# Minibinder mutants against a PTS EIIB type-3 domain-containing protein

The target was a PTS EIIB type-3 domain-containing protein from Microbacterium sp.

Target sequence: MRILVICGAGASSTFVAQRLRSAAAASGVHVEVAAGTEDTLAGITEPVDIVLVGPHLESEFQRIRTVASAHESIAVLLPPDAFEDRDGSRILQLATAARAASVTE

Starting binder sequence: SEMRVFRRSLRLVLEWVRENGINEFSEEQLMDHTSFKMAVRKKKIANKSEDERVEIIKEDAKEMILELLQ

Modelled complex:
Amino acid sequence: MRILVICGAGASSTFVAQRLRSAAAASGVHVEVAAGTEDTLAGITEPVDIVLVGPHLESEFQRIRTVASAHESIAVLLPPDAFEDRDGSRILQLATAARAASVTE
Amino acid sequence: SEMRVFRRSLRLVLEWVRENGINEFSEEQLMDHTSFKMAVRKKKIANKSEDERVEIIKEDAKEMILELLQ
Repeated sequence: MRILVICGAGASSTFVAQRLRSAAAASGVHVEVAAGTEDTLAGITEPVDIVLVGPHLESEFQRIRTVASAHESIAVLLPPDAFEDRDGSRILQLATAARAASVTE
Repeated sequence: SEMRVFRRSLRLVLEWVRENGINEFSEEQLMDHTSFKMAVRKKKIANKSEDERVEIIKEDAKEMILELLQ
């Protein structure tokens, strides 16, 4: 599963990506996680399954979702409570659930 | 008032990184960190005073920066 994490200037996306990688390693789940910005999404050339969007970007989410859909990627706006635990389990669960729901069948 | 909490918290984060010689982050990145923490904490600190909210957001941003530097 390929995941792109988008926050504003990229530093918060690195933080989210590190927690997501840690949770995946602890659970034995294989993920490929990249941290970036909205510009990273616009320039992707490889398939991305899930785009995780930081909660502070709520006002931009619809635009980000439209761009993600053009790349056949599912965008998820992360809820603030996804960061209450420090191990990233909630973030991983949201990504996994979104991927499963996108299969629709 | 949320803009005021943001500006005050960011100012303190910028002063802290300068005082500690932390050069790994641009001002834009530090603004993003502060904004992220405000969004994450918004509901849980809504009933706190402006000074308390500023302190919480500033400490959260510092902790996140230190986590990234390990």

All structures and binding outcomes here were predicted by computation, and none was measured experimentally.

1. The first mutant changed binder Phe25 to Leu and Phe36 to Val. Predicted affinity fell relative to the parent (the best design so far, here the starting one), and no reliable complex was modelled. Phe25 had rested against target Ala11 from a loop. Phe36, on helix 2, had filled a largely nonpolar patch formed by target Ser12, Phe15, Val16, Pro55, His56 and Phe83. Valine was probably too small to span that patch, although either mutation could have contributed.

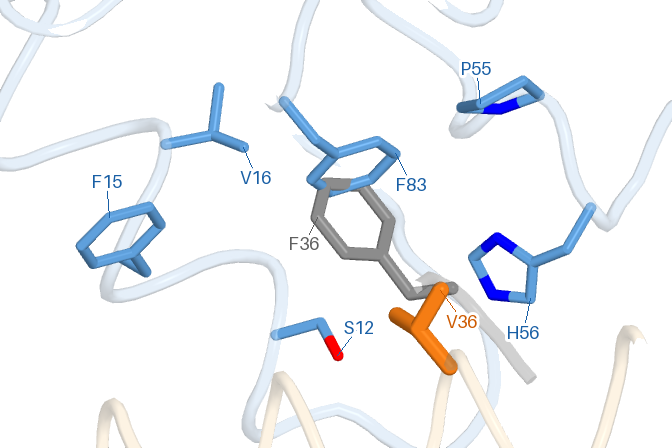
Phe36 to Val among target Ser12, Phe15, Val16, Pro55, His56 and Phe83, with the old side chain gray, the new one orange and target residues blue. Only one of the repeated predictions is pictured each time, with dashes for its possible hydrogen bonds; a bond that most other predictions lack is treated as absent in the text.

2. Glu28 to Arg with Glu67 to Ser reduced predicted binding and left the binder's placement uncertain. In the parent, Glu28 on helix 2 touched target Ala9, and Glu67 on helix 3 lay against target Phe15. The pair removed negative charge, which may have mattered because target Arg19 and Arg86 were near position 67.

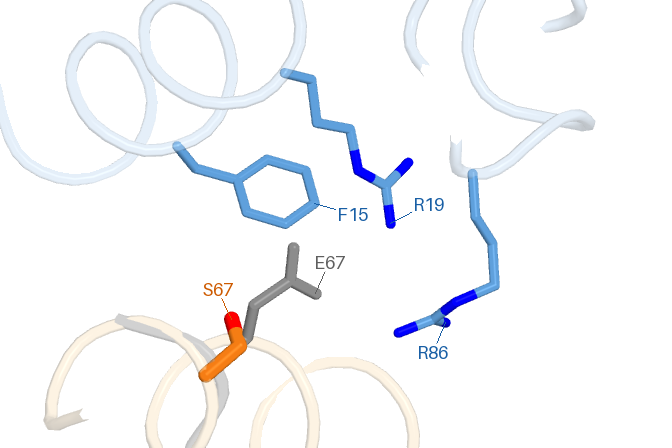
Glu67 to Ser, overlaid on the parent's pose, with target Phe15, Arg19 and Arg86.

3. With Met64 to Tyr alone, predicted affinity fell, and the mutant had no dependable docked position. Met64 had reached from helix 3 to target Ser12 and Phe15. Methionine is flexible and unbranched, so a rigid ring with a polar tip may have fitted the same space poorly.

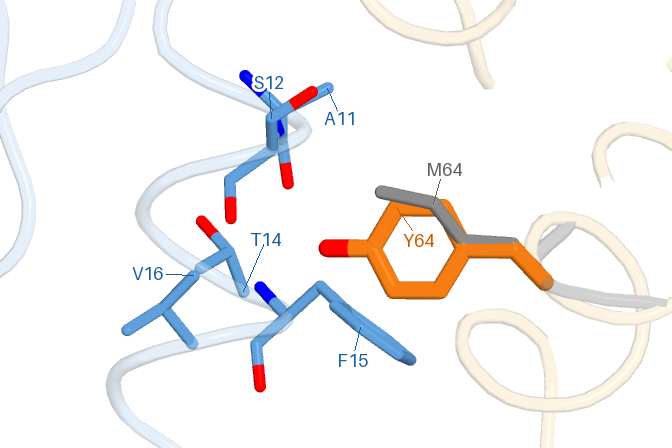
Met64 to Tyr, overlaid on the parent's pose, with target Ala11, Ser12, Thr14, Phe15 and Val16.

4. Ser35 to Lys and Lys37 to Leu, both on helix 2, left predicted binding essentially unchanged. Lys35 only grazed target His56, as serine had, and Leu37 gave up the faint contact of lysine with target Phe15. Binder Phe36 also lost touch with Phe15, and binder Lys44 lost its salt bridge to target Glu84, without evident net cost. The parent was kept.

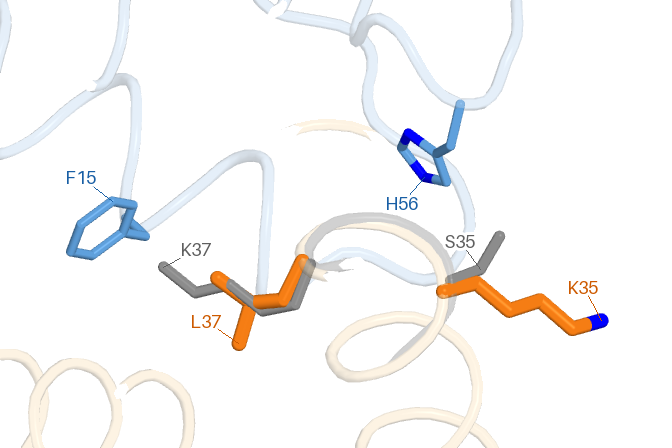
Ser35 to Lys and Lys37 to Leu, with target Phe15 and His56.

5. Glu28 to Pro together with Met64 to Val lowered predicted affinity, and the complex could not be modelled with confidence. Proline lacks a backbone amide hydrogen and may have disturbed helix 2 where Glu28 had met target Ala9. Valine may have been too short to reach target Ser12 and Phe15 as methionine did. The two effects could not be separated.

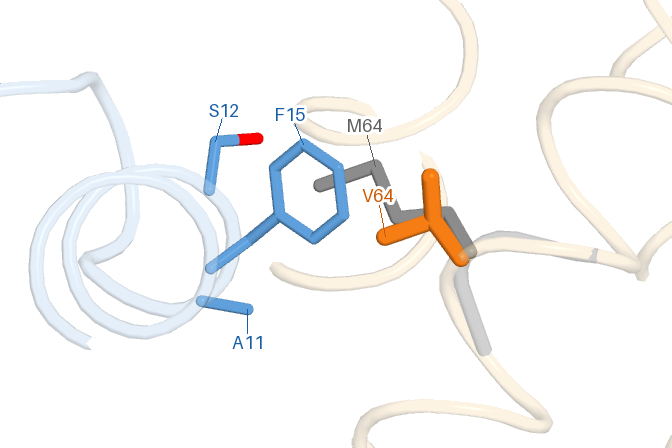
Met64 to Val, overlaid on the parent's pose, with target Ala11, Ser12 and Phe15.

6. For Gln29 to Leu plus Glu67 to Lys, predicted binding was reduced, with no trustworthy pose. Gln29 on helix 2 had lain against target Ala9 and Ala11, and leucine removed its polar amide. Lysine reversed the charge beside target Phe15, near Arg19 and Arg86. As in mutant 2, losing the acid at 67 was a plausible cause, but it was not tested alone.

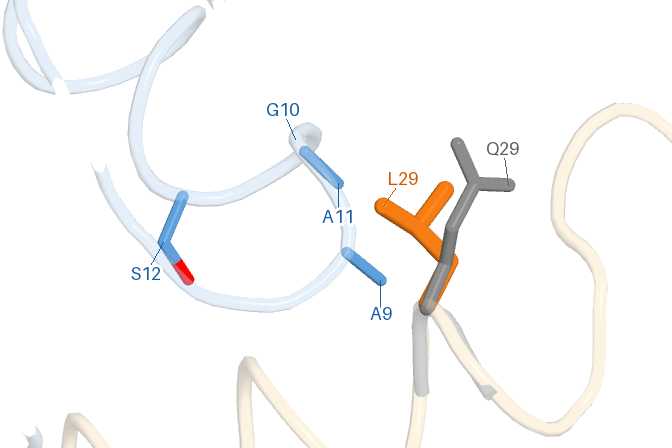
Gln29 to Leu, overlaid on the parent's pose, with target Ala9, Gly10, Ala11 and Ser12.

7. Ser9 to Thr and Leu68 to Glu raised predicted affinity sharply, and this mutant became the parent. Position 9, on helix 1, had no stable contact with the target as either residue. On helix 3, Leu68 had touched target Thr14 and Phe15, whereas Glu68 kept only Phe15. Binder Phe25 also drew away from target Ala11, and binder Asp32 from target Ala9. These losses did not explain the gain, and neither mutation could be credited alone.

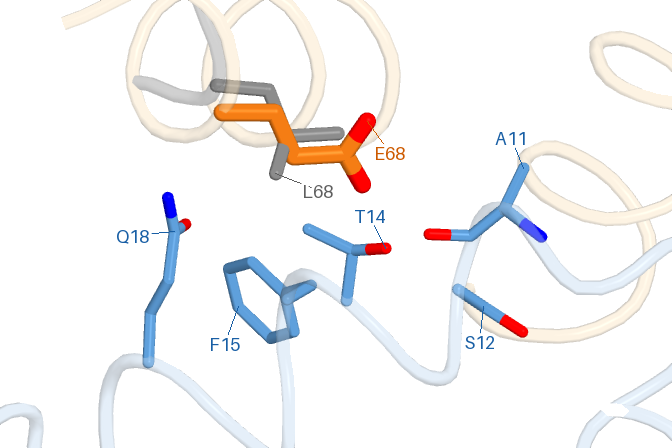
Leu68 to Glu, with target Ala11, Ser12, Thr14, Phe15 and Gln18.

8. Predicted affinity fell with Leu12 to Glu and Glu68 to Leu. Leu68 regained target Thr14 and binder Phe25 returned to target Ala11, but binder Asp32 lost a hydrogen bond to the backbone of target Ser12. Binder position 12, on helix 1, stayed clear of the target, so any harm from a charge there was presumably indirect, perhaps through the binder's own fold.

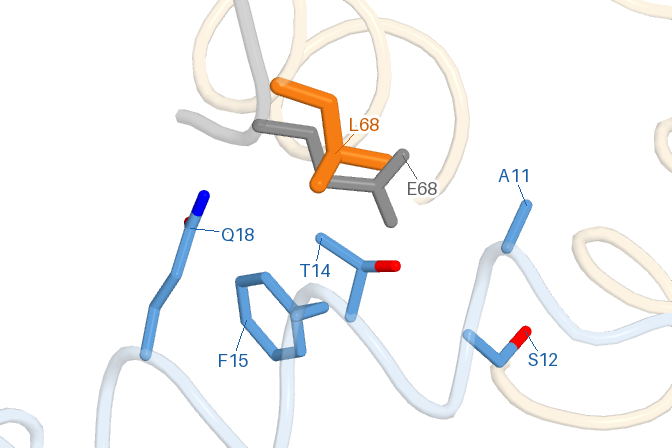
Glu68 to Leu, with target Ala11, Ser12, Thr14, Phe15 and Gln18.

9. Asn47 to Glu was combined with Glu68 to Leu, and predicted binding was greatly reduced. Asn47 had sat in a loop without lasting target contact, and Glu68 had leaned on target Phe15. The mutant gave no credible complex, so there were no new contacts from which to infer a cause.

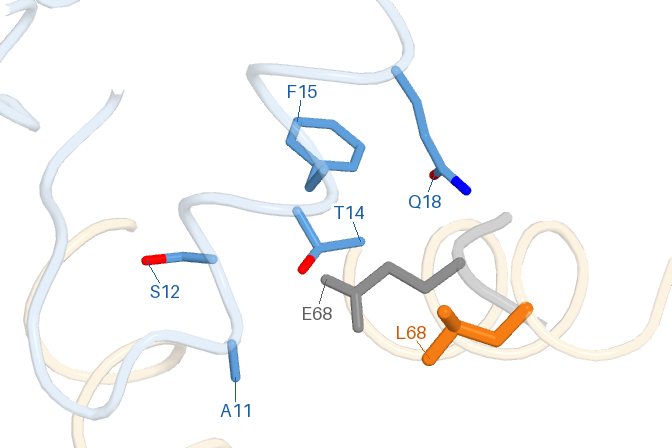
Glu68 to Leu, overlaid on the parent's pose, with target Ala11, Ser12, Thr14, Phe15 and Gln18.

10. Glu68 to Leu with Gln70 to Asn caused a large fall in predicted affinity. Leu68 again added target Thr14 to the Phe15 contact, while the terminal residue 70 remained away from the interface. Binder Asp32 gained contact with target Ala9 but lost its hydrogen bond to the backbone of target Gly8. As in mutant 8, a weakened hold on the target backbone may have contributed.

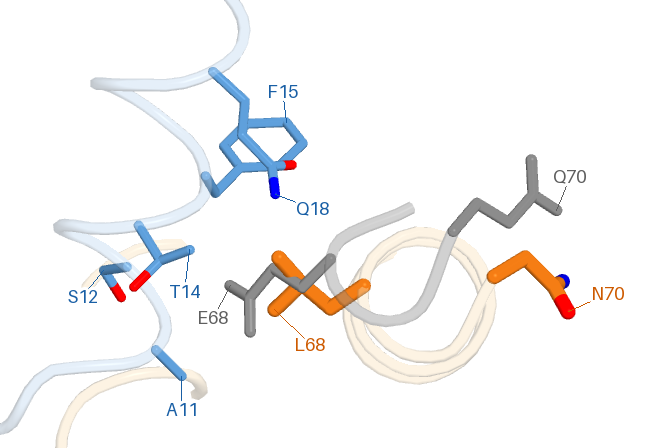
Glu68 to Leu and Gln70 to Asn, with target Ala11, Ser12, Thr14, Phe15 and Gln18.

11. With Glu19 to Lys and Ser35 to Leu, predicted binding was improved, and both mutations were carried forward. Binder position 19, on helix 1, engaged the target neither before nor after. Ser35 touched target His56 in this parent, and Leu35 did so too. Leucine's larger nonpolar surface may have covered the histidine ring better, though an indirect effect of the charge reversal at 19 was also possible.

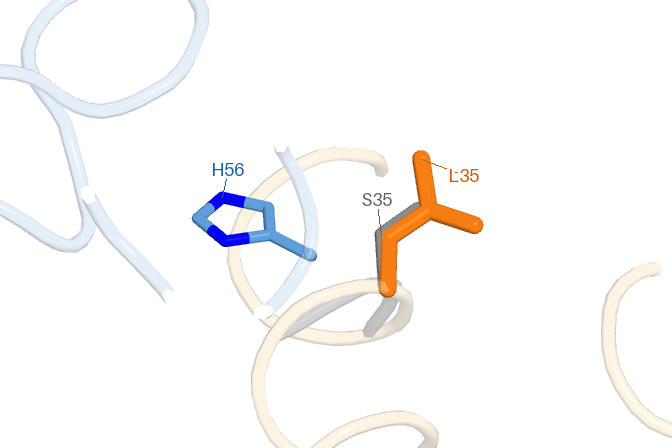
Ser35 to Leu, with target His56.

12. Lys37 to Arg on its own raised predicted affinity, giving a new parent. Both side chains were positive and merely brushed target Phe15. Elsewhere, binder Phe25 gained contact with target Ala11, binder Asp32 and His33 lost theirs, and Asp32 lost its hydrogen bond to the target Ser12 backbone. The contacts offered no clear reason for the gain, and showed that losing that bond was not always costly.

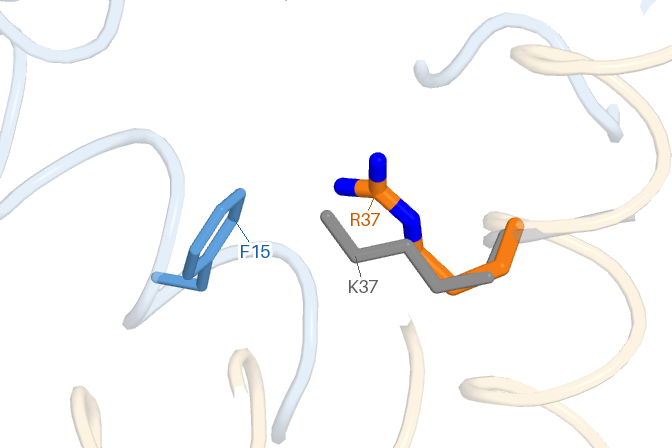
Lys37 to Arg, with target Phe15.

13. Met3 to Arg and Leu35 to Ser strongly reduced predicted binding. Position 3 on helix 1 stayed off the target, and Ser35 still met target His56. Binder Gln29 lost a hydrogen bond to the target Ala9 backbone, while binder Asp32 recovered its bond to the target Ser12 backbone and binder His33 its contact with target Ala11. Read with mutant 11, this suggested that leucine suited position 35 better than serine, though both comparisons included another mutation.

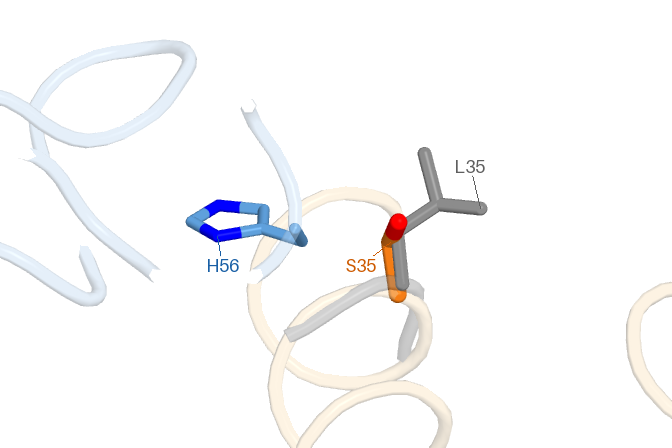
Leu35 to Ser, with target His56.

14. After the single mutation Glu68 to Arg, predicted affinity fell steeply. Arg68 kept the contact with target Phe15 and added a hydrogen bond to target Thr14. Binder Phe25 and His33 moved onto Phe15 as binder Phe36 left it, and His33 replaced binder Asp32 as a hydrogen-bond partner of target Ser12. The long, positive side chain seemed to have unsettled the centre of the interface, outweighing its own new bond.

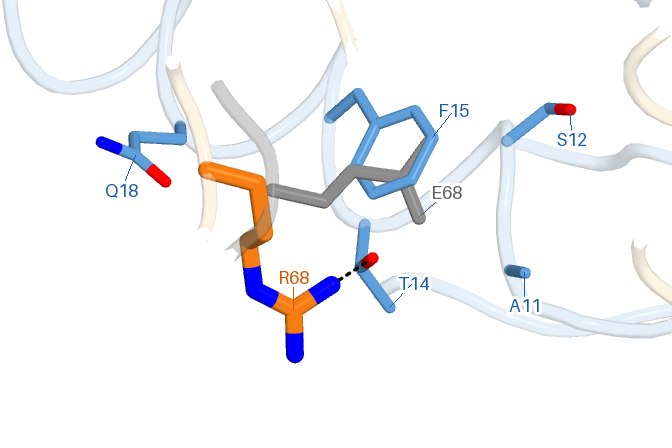
Glu68 to Arg, with target Ala11, Ser12, Thr14, Phe15 and Gln18.

15. Phe36 to Leu and Met64 to Leu greatly reduced predicted binding, and no convincing pose remained. Both original residues had pressed against target Ser12 and Phe15, with Phe36 extending to Val16, Pro55, His56 and Phe83. Leucine preserved their nonpolar character, so shape and reach apparently mattered at one or both positions.

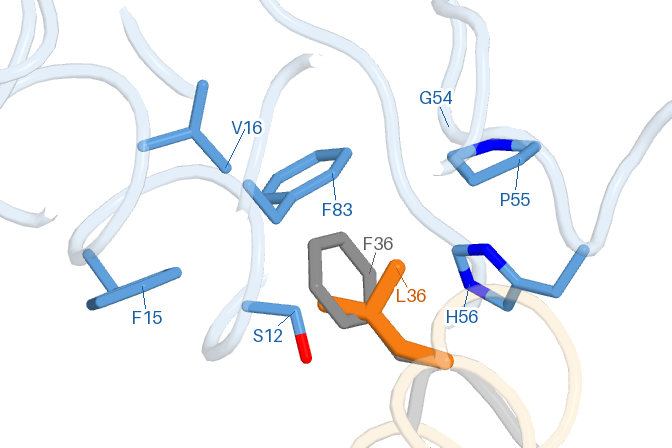
Phe36 to Leu, with target Ser12, Phe15, Val16, Gly54, Pro55, His56 and Phe83.

16. His33 to Ile with Glu68 to Leu improved predicted binding, and the mutant became the parent. On helix 2, His33 had touched target Ser12, whereas Ile33 lay against target Ala11, a good nonpolar match. Leu68 reached target Thr14 as well as Phe15. Binder Asp32 gained contact with target Cys7 and hydrogen bonds to the backbone of target Ala11 and Ser12, while binder Phe25 and Glu28 let go of target Ala11 and Ala9, respectively. Isoleucine may have let Asp32 settle more deeply. Since Leu68 had accompanied falls in mutants 8 to 10, its value probably depended on the surrounding sequence.

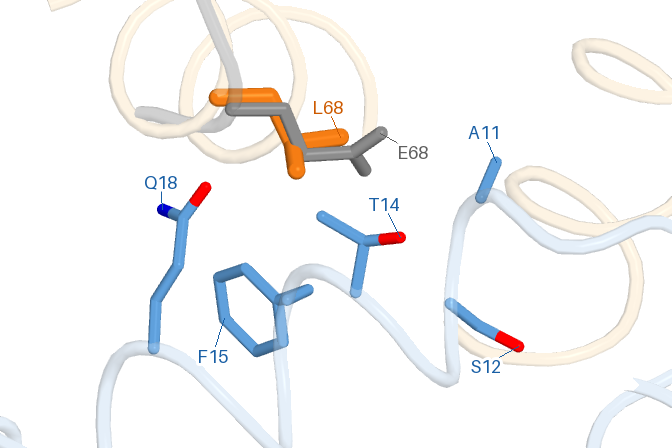
Glu68 to Leu, with target Ala11, Ser12, Thr14, Phe15 and Gln18.

17. Leu35 to Val and Leu68 to Arg brought a large drop in predicted affinity, leaving the binder without a well-defined position. Valine shortened the side chain that had covered target His56 and is less suited to a helix. Arginine put a positive charge where leucine had met target Thr14 and Phe15. Mutant 14 made arginine a likely contributor, although valine could have added to the loss.

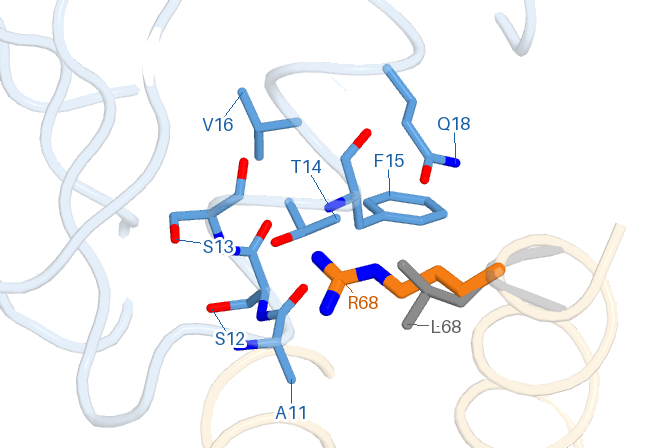
Leu68 to Arg, overlaid on the parent's pose, with target Ala11 through Val16 and Gln18.

Mutant 16 was the best design overall, with a confidently modelled interface and much higher predicted affinity than the start. It carried Ser9 to Thr, Glu19 to Lys, His33 to Ile, Ser35 to Leu and Lys37 to Arg, with position 68 back at its original leucine.

Final binder sequence: SEMRVFRRTLRLVLEWVRKNGINEFSEEQLMDITLFRMAVRKKKIANKSEDERVEIIKEDAKEMILELLQ

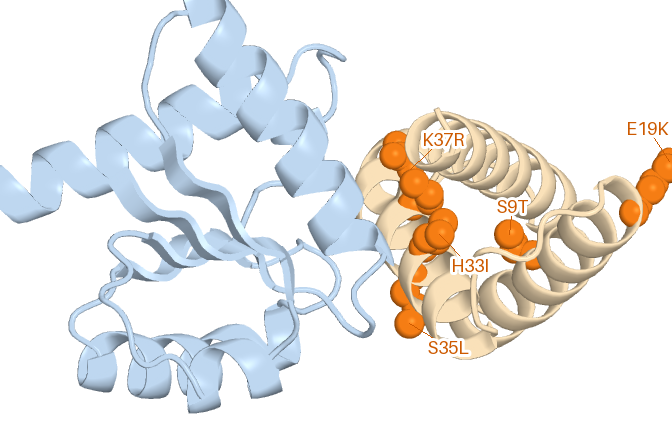
The whole final complex, with the target pale blue, the binder pale orange and side chains that differed from the start as orange spheres.

The predictions favored a binder that met this target with helices 2 and 3. At the centre, binder Phe36 supplied a large aromatic ring for the patch around target Phe15, Val16, Pro55 and Phe83, and Met64 a flexible nonpolar chain beside target Ser12 and Phe15. Around them, the favored design placed nonpolar Ile33 against target Ala11, Leu35 against His56, Ala39 against Pro55 and His56, and Val40 against Phe83. Binder position 68 could hold leucine or glutamate, depending on context, and arginine was preferred to lysine at 37.

Polar side chains completed the modelled interface. Binder Asp32, which was never mutated, hydrogen-bonded to the backbone of target Gly8, Ala11 and Ser12, and also to Ser12's side chain and His56. Binder Gln29 bonded to the target Ala9 backbone. Salt bridges joined binder Glu63 to target Arg86, binder Glu67 to target Arg19 and Arg86, and binder Lys44 to target Glu84, though this last pairing appeared dispensable in mutant 4.

The predictions argued most directly against tyrosine at binder position 64 and arginine at 68, each tested alone. Paired mutations also cautioned against shrinking Phe36 or Leu35, putting branched side chains at 64, and replacing Glu28, Gln29 or the acid at 67.